The target was secondary thiamine-phosphate synthase enzyme, from bacteria: MVEFKTLSYLSTKPTQFIDITGDIHDAVEASGIDKGLVAIILAHTTCGIVVNEGLSCVELDLSAALDRIAPAEEIYAHAHFLPSYGATGNNSCGHIKSMITGNSCLFPVMDGRVICGSAQNIYLAEFDGPQKRNVFVEIIGE

The starting design was a 91-residue minibinder: SMSLKELLKALAKLLIGYEDMDDEEDGEFIGNWFENAAEGKIDESDMELIEVAIAYIRKLIAKYENSDNKEFVKKLKELLAMFEELKKEAQ

Backbone model:
């Protein structure tokens, strides 16, 4: 059996961690699937899926580390050609951060629930906000 | 001179039912988000809410500036100017 759901969020800041953990758990519990797998997948190239501890100090550390790797103030090749694509400002750092975090994660489903560690929160990480973001949730099992 | 509440409702109305937007933008979803914000308890000097509206309008203008949707872009620019004036007054 396969259950598919799209969750939608509006990011409200240029960079933002949105805790989607509760929504993922609710989607699995509402699916009627008892045993299987849940896949969380983004349809975007400037946001990421981050599984980490749900503390604001960890979010600050993660943001700082990503900024050291892909600073917003650097000159990027993508920004040079941006008018050709009709996009807004320089979002090359968002593409790089998205590649680093990845855009999907997986969890086991057992007894109709997501199986995860107590420190495993699931974040939609925005790197080019504000924007509407769609999160695909696919639950496969029995 | 429109209030923040009135501006948010005007933005929501412009976005809701505007069928020529890309599906990824989902004007109905975003418009409802701003409408819900306007119907809640609202501080007329809420700088975070003013700034998110400005940032989103600017992204839409940049996306559609060179499209056939000239009337839509014109309305977006008019709203942007009003939100920017409200931002000055709230500072």
């Amino acid at each position: 059996m396969v259950e598919f759901k799209t969750l939608s969020y509006l990011s409200t800041k240029p960079t933002q961690f949105i805790d989607i953990t509760g929504d993922i758990h609710d989607a699995v519990e509402a699916s009627g699937i008892d045993k299987g797998l849940v896949a969380i997948i983004l349809a975007h190239t400037t946001c990421g899926i981050v599984v980490n501890e749900g503390l604001s100090c960890v979010e600050l550390d993660l943001s700082a580390a990503l900024d050291r790797i892909a600073p917003a103030e650097e000159i990027y090749a993508h920004a040079h050609f941006l008018p050709s694509y009709g996009a807004t400002g320089n979002n090359s750092c968002g593409h790089i951060k998205s590649m680093i975090t990845g855009n999907s994660c997986l969890f086991p489903v057992m007894d109709g629930r997501v199986i995860c560690g107590s420190a495993q929160n699931i974040y939609l990480a925005e790197f080019d906000g504000p924007q509407k973001r769609n999160v695909f949730v696919e639950i496969i099992g029995e | 001179s429109m209030s923040l509440k009135e501006l948010l409702k005007a933005l929501a109305k412009l976005l809701i039912g505007y069928e020529d937007m890309d599906d990824e933008e989902d004007g109905e979803f975003i418009g409802n988000w701003f409408e819900n914000a306007a119907e809640g308890k609202i501080d007329e000097s809420d700088m975070e809410l003013i700034e998110v509206a400005i940032a989103y309008i600017r992204k839409l203008i940049a996306k559609y500036e060179n499209s056939d949707n000239k009337e839509f872009v014109k309305k977006l620019k008019e709203l942007l100017a009003m939100f920017e004036e409200l931002k000055k007054e709230a500072q």

The site comprised target strand residues S8, Y9, L10, T12, Q131 and K132, with loop residues T88, D128, G129 and P130. On binder helix 2, D26 formed a salt bridge with target K132, while F29, I30 and W33 covered the strands. On helix 3, V52 and A55 lay against target P130, and K59 paired with target D128. All structures and outcomes here were computed, and none was checked by experiment.

## Step 1: W33K, A55W

Mutating the binder with W33K and A55W was predicted to destabilize the complex. W33 had covered target L10 and T12, and A55 had touched target P130. The variant could not be placed reliably, perhaps because it lost an aromatic surface and crowded the proline. The starting design was kept.

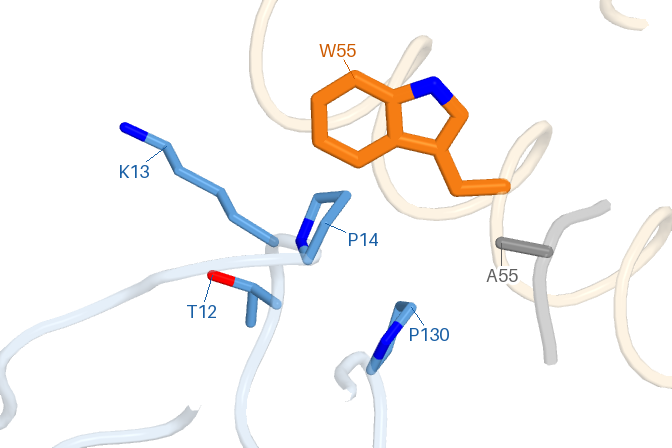
A55W near target T12, K13, P14 and P130, with the old side chain gray, the new one orange and target residues blue. In every panel, a dashed line is a polar contact in that particular model; the text follows the consensus of the predictions, so the two can differ.

## Step 2: D26E, W33V, E48L

Together, D26E, W33V and E48L were predicted to be deleterious and were dropped. No dependable binding geometry emerged. Glutamate preserved the charge that had paired with target K132, at a longer reach, while valine offered target L10 and T12 much less surface than tryptophan. E48 had only grazed the target.

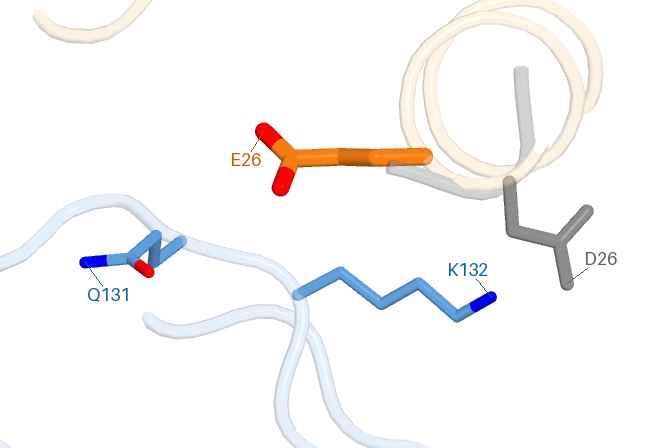
D26E beside target Q131 and K132.

## Step 3: D26W, K59Y

D26W with K59Y was predicted to weaken binding, so the starting design stayed. Neither aromatic residue could reproduce the original salt bridges to target K132 and D128. Losing both charge pairs may explain why the binder's position became uncertain.

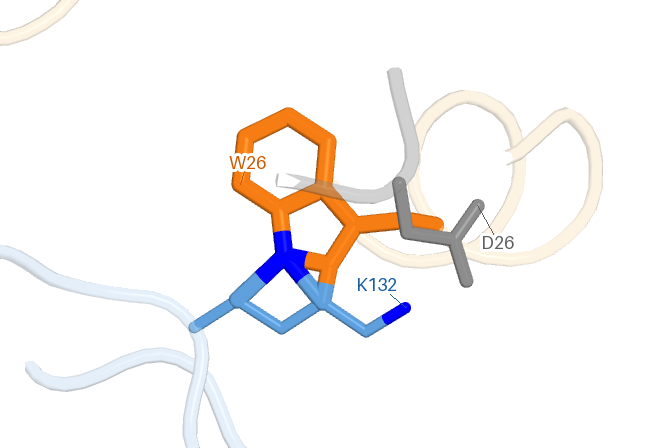
D26W beside target K132.

## Step 4: F29Q, E48Y, A62V

The set F29Q, E48Y and A62V was predicted to be harmful and was not retained. A polar amide replaced the ring that had rested on target S8, Y9 and K132, plausibly costing nonpolar packing. Binder E48 and A62 had made little or no steady contact, and the new contacts could not be assigned.

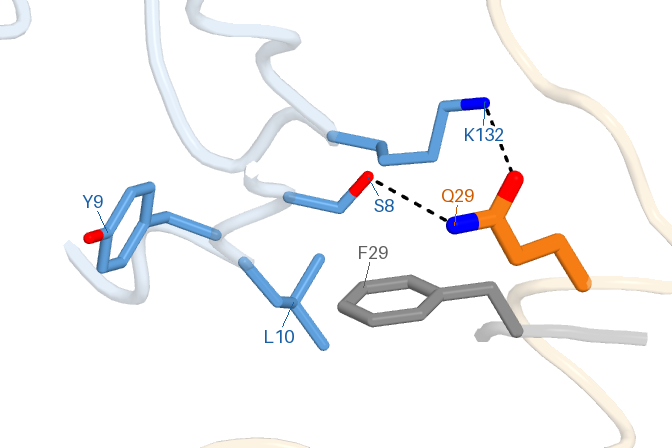
F29Q with target S8, Y9, L10 and K132.

## Step 5: D26Y, F29I, W33V

Combining D26Y, F29I and W33V was predicted to destabilize the complex relative to the starting design, which was kept. Helix 2 gave up its charge partner for target K132 and both rings that had covered the strands. The smaller branched residues probably could not span that surface, although no trustworthy arrangement was available to confirm this.

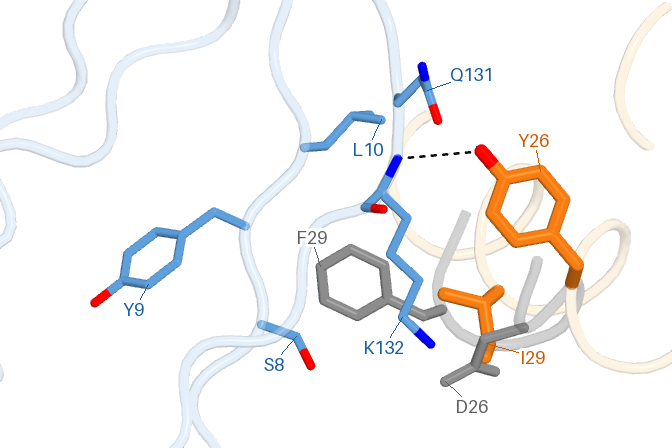
F29I and D26Y near target S8, Y9, L10 and K132.

## Step 6: I30E, R58Y, K59S

I30E, R58Y and K59S were predicted to weaken binding and were discarded. Glutamate introduced charge where I30 had met target L10 and K132, and serine could not replace the salt bridge from K59 to target D128. R58 had lacked a steady partner. How the variant docked remained unresolved.

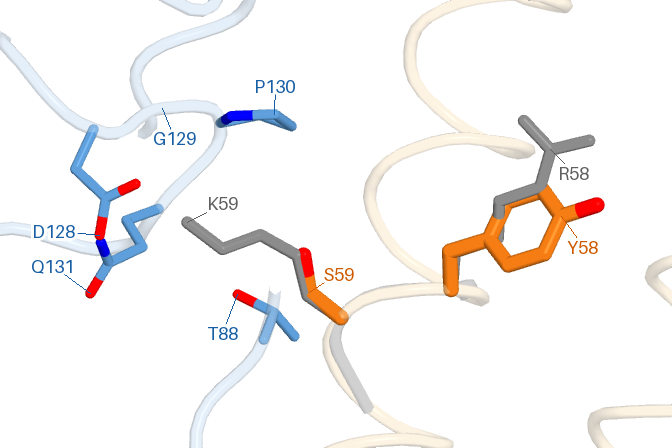
K59S and R58Y overlaid on the earlier design's pose, near target T88, D128 and P130.

## Step 7: I30P, A55R

The pair I30P and A55R was predicted to be deleterious, leaving the starting design in place. No clear binding mode was found. Proline may have distorted helix 2 where it met target L10 and K132, and arginine may have been too large beside target P130.

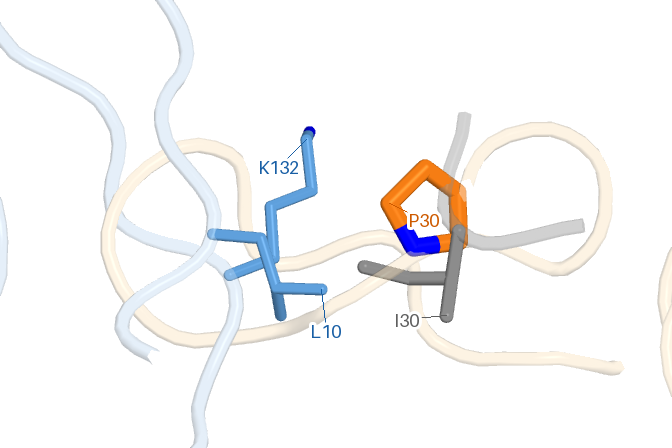
I30P superimposed on the earlier design's pose, with target L10 and K132.

## Step 8: E24W, K59Q, K63I

Introducing E24W, K59Q and K63I was predicted to be harmful, and none was kept. Only K59 had engaged the target substantially. Glutamine could still donate hydrogen bonds but lacked the charge to pair with target D128, a possible cause that the uncertain placement left open.

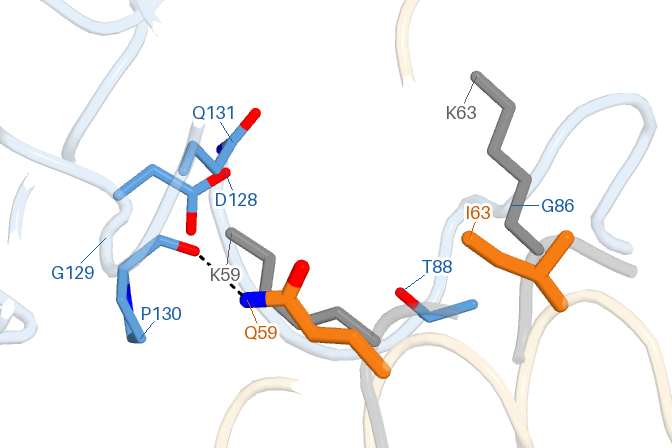
K59Q and K63I near target T88, D128, G129 and P130.

## Step 9: A55G, Y56I

A55G with Y56I was predicted to strengthen binding greatly, and this became the best design so far. Y56 had only brushed target P130, whereas I56 nestled against both L10 and P130. Binder G55 scarcely reached that proline, and V52 lost its contact with it. Isoleucine probably suited this nonpolar patch better, and glycine may have let the helix settle differently, but their contributions were not separated.

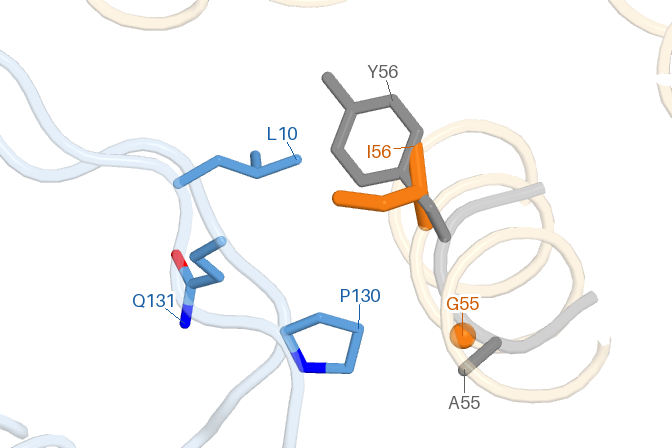
Y56I and A55G with target L10, P130 and Q131.

## Step 10: N32K, V52A

Adding N32K and V52A was predicted to be beneficial, and both were carried forward. A52 touched target T12 as valine had, binder position 32 had no steady contact before or after, and a backbone hydrogen bond between binder E24 and target K132 disappeared. These contacts did not explain the gain.

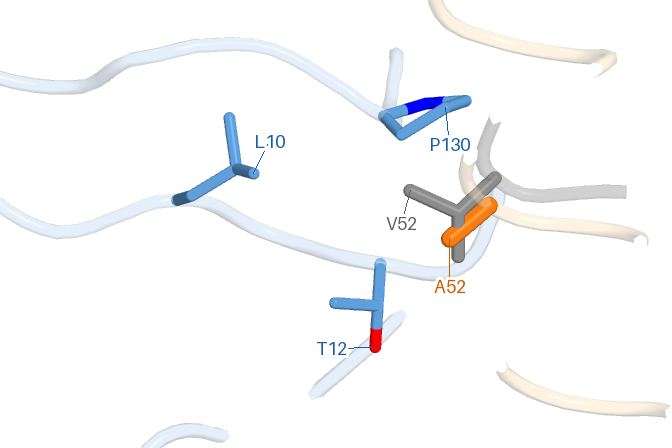
V52A near target L10, T12 and P130.

## Step 11: F29Y, E48W

F29Y and E48W were predicted to destabilize the complex severely compared with the step 10 design, which stayed. There, F29 had fitted against target S8, Y9, L10 and K132, and E48 had formed a salt bridge with target K13. The variant had no well-defined position. A poorly accommodated hydroxyl, the lost charge or the bulky tryptophan could each have contributed.

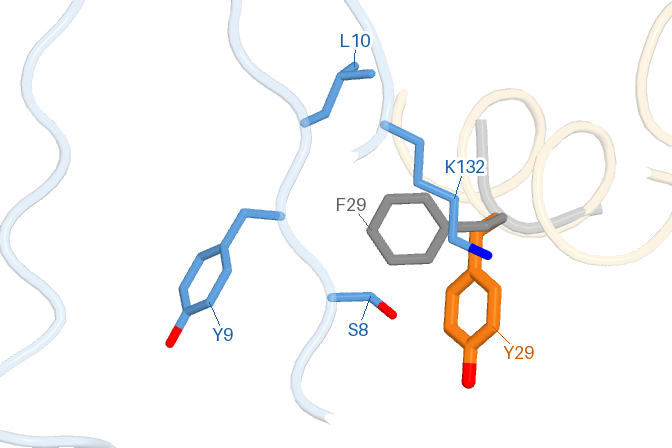
F29Y laid onto the earlier design's pose, with target S8, Y9, L10 and K132.

## Step 12: F29M, I56L, K63E

The combination of F29M, I56L and K63E was predicted to be highly deleterious and was set aside. A flexible chain replaced the ring on the target strands, and leucine shifted the branching of the side chain that had met target P130. K63 had made no steady contact. Poorer shape matching was plausible, but the new interface could not be modelled reliably.

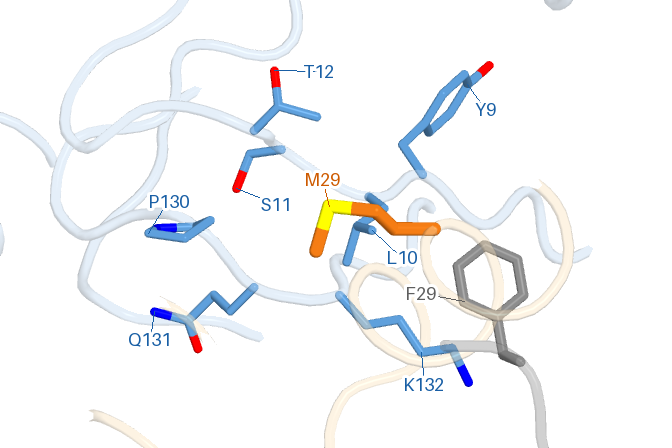
F29M overlaid on the earlier design's pose, near target Y9, L10, P130 and K132.

## Step 13: D46E, I56F, K59R

D46E, I56F and K59R were predicted to weaken binding sharply, so the best design so far was unchanged. F56 reached target L10 and Q131 as well as P130. R59 kept the salt bridge to target D128 and hydrogen-bonded to the backbone of D128 and P130, while binder position 46 remained without a steady partner. The contacts did not account for the loss, though the larger side chains may have strained the fit.

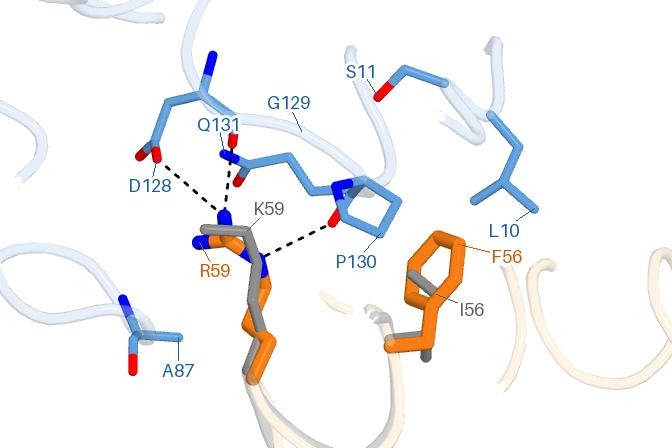
K59R and I56F with target L10, D128, P130 and Q131.

## Step 14: F29V, I30M

Pairing F29V with I30M was predicted to be very harmful, and both were dropped. Valine was probably too short to cover the target strands as F29 had, and methionine changed the shape presented to target K132. The modelling did not settle on a credible complex.

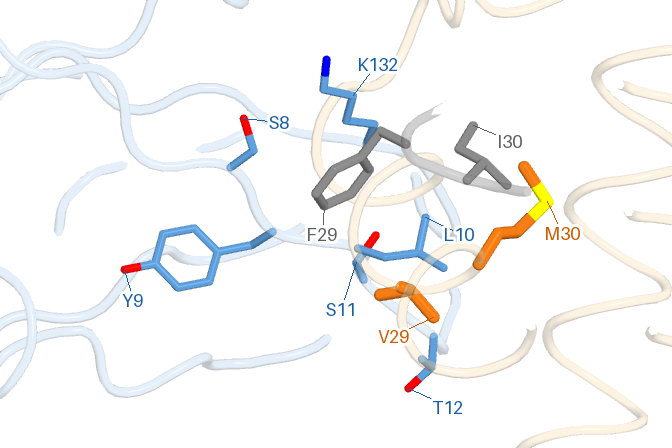
F29V and I30M placed on the earlier design's pose, near target S8, Y9, L10 and K132.

## Step 15: I30Y, K59T, K63L

Together, I30Y, K59T and K63L were predicted to destabilize the complex greatly, and the step 10 design stayed. Y30 gained a hydrogen bond to the target K132 backbone, and both Y30 and I56 picked up target L10. T59 touched target A87 and hydrogen-bonded to the P130 backbone, but the salt bridge to D128 was gone. Binder L63 found no steady partner. The lost charge pair may have outweighed the added packing.

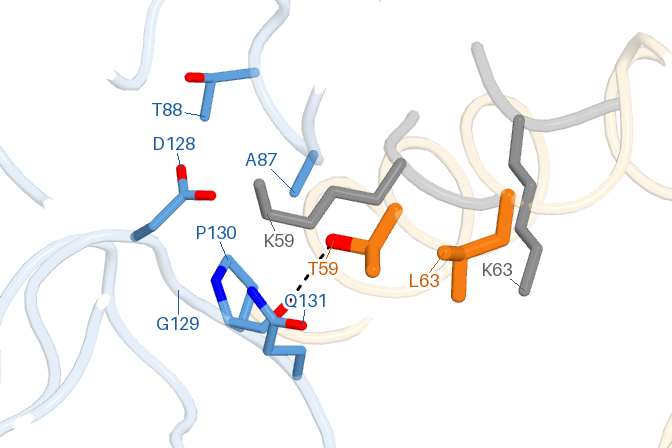
K59T and K63L near target A87, T88, D128 and P130.

## Step 16: Y18P, E44L, A52V

Y18P, E44L and A52V were predicted to be helpful, and all three were kept. In a binder loop, L44 reached target T12, where E44 had made no steady contact. The restored V52 also touched T12, while binder position 18 still had no steady partner. I56 regained target L10. K59 kept its salt bridge and now lay against target D128 and Q131, giving up its backbone hydrogen bond to D128 and its packing with P130. Binder E48 lost its salt bridge to target K13. Extra nonpolar cover around target T12 may have helped, but no mutation was tested alone.

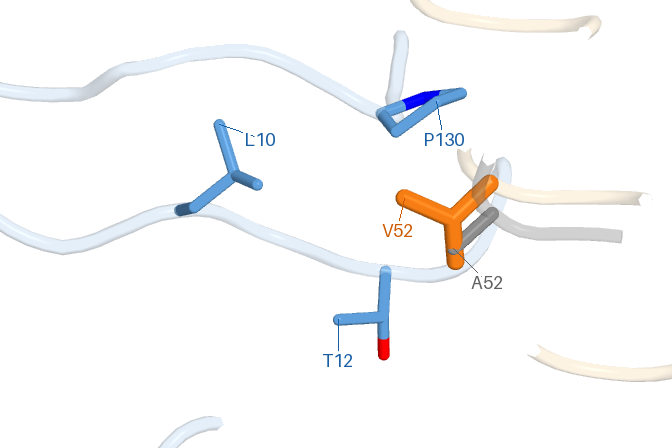
A52V with target L10, T12 and P130.

## The design and the site

The step 16 design was the best overall. It differed from the start by Y18P, N32K, E44L, A55G and Y56I, which together were predicted to strengthen binding greatly, with a confidently modelled interface.

Its sequence was: SMSLKELLKALAKLLIGPEDMDDEEDGEFIGKWFENAAEGKIDLSDMELIEVAIGIIRKLIAKYENSDNKEFVKKLKELLAMFEELKKEAQ

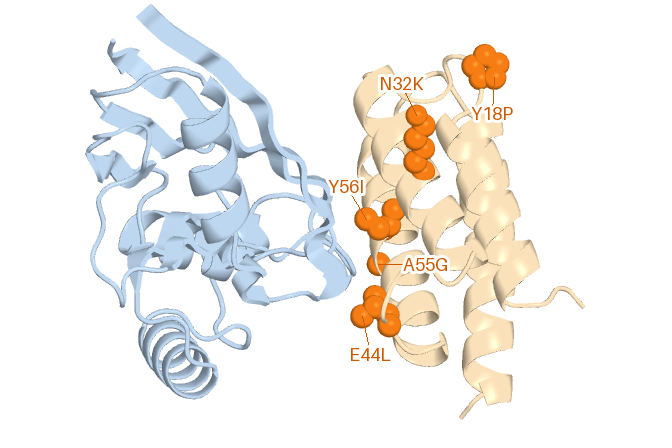
The whole final complex, with the target pale blue, the binder pale orange and side chains that differ from the start as orange spheres.

The predictions favored a nonpolar center flanked by two salt bridges. On the binder, aromatic F29 and W33 covered the strands around target L10, and I30 lay against target K132. Branched I56 bridged target L10 and P130, with a very small neighbor at binder position 55. L44 and V52 met target T12, although alanine also served at 52. Acidic D26 paired with target K132, and K59 with target D128.

Because every step combined mutations, these preferences remained inferences. Every variant that replaced binder D26, F29, I30, W33 or K59 fared worse, even those with conservative changes such as F29Y or K59R. So did those with a bulky residue at 55, or with leucine or phenylalanine in place of I56. The predictions favored preserving both charge pairs and the shapes of the central side chains, and avoiding extra bulk there even when it added contacts.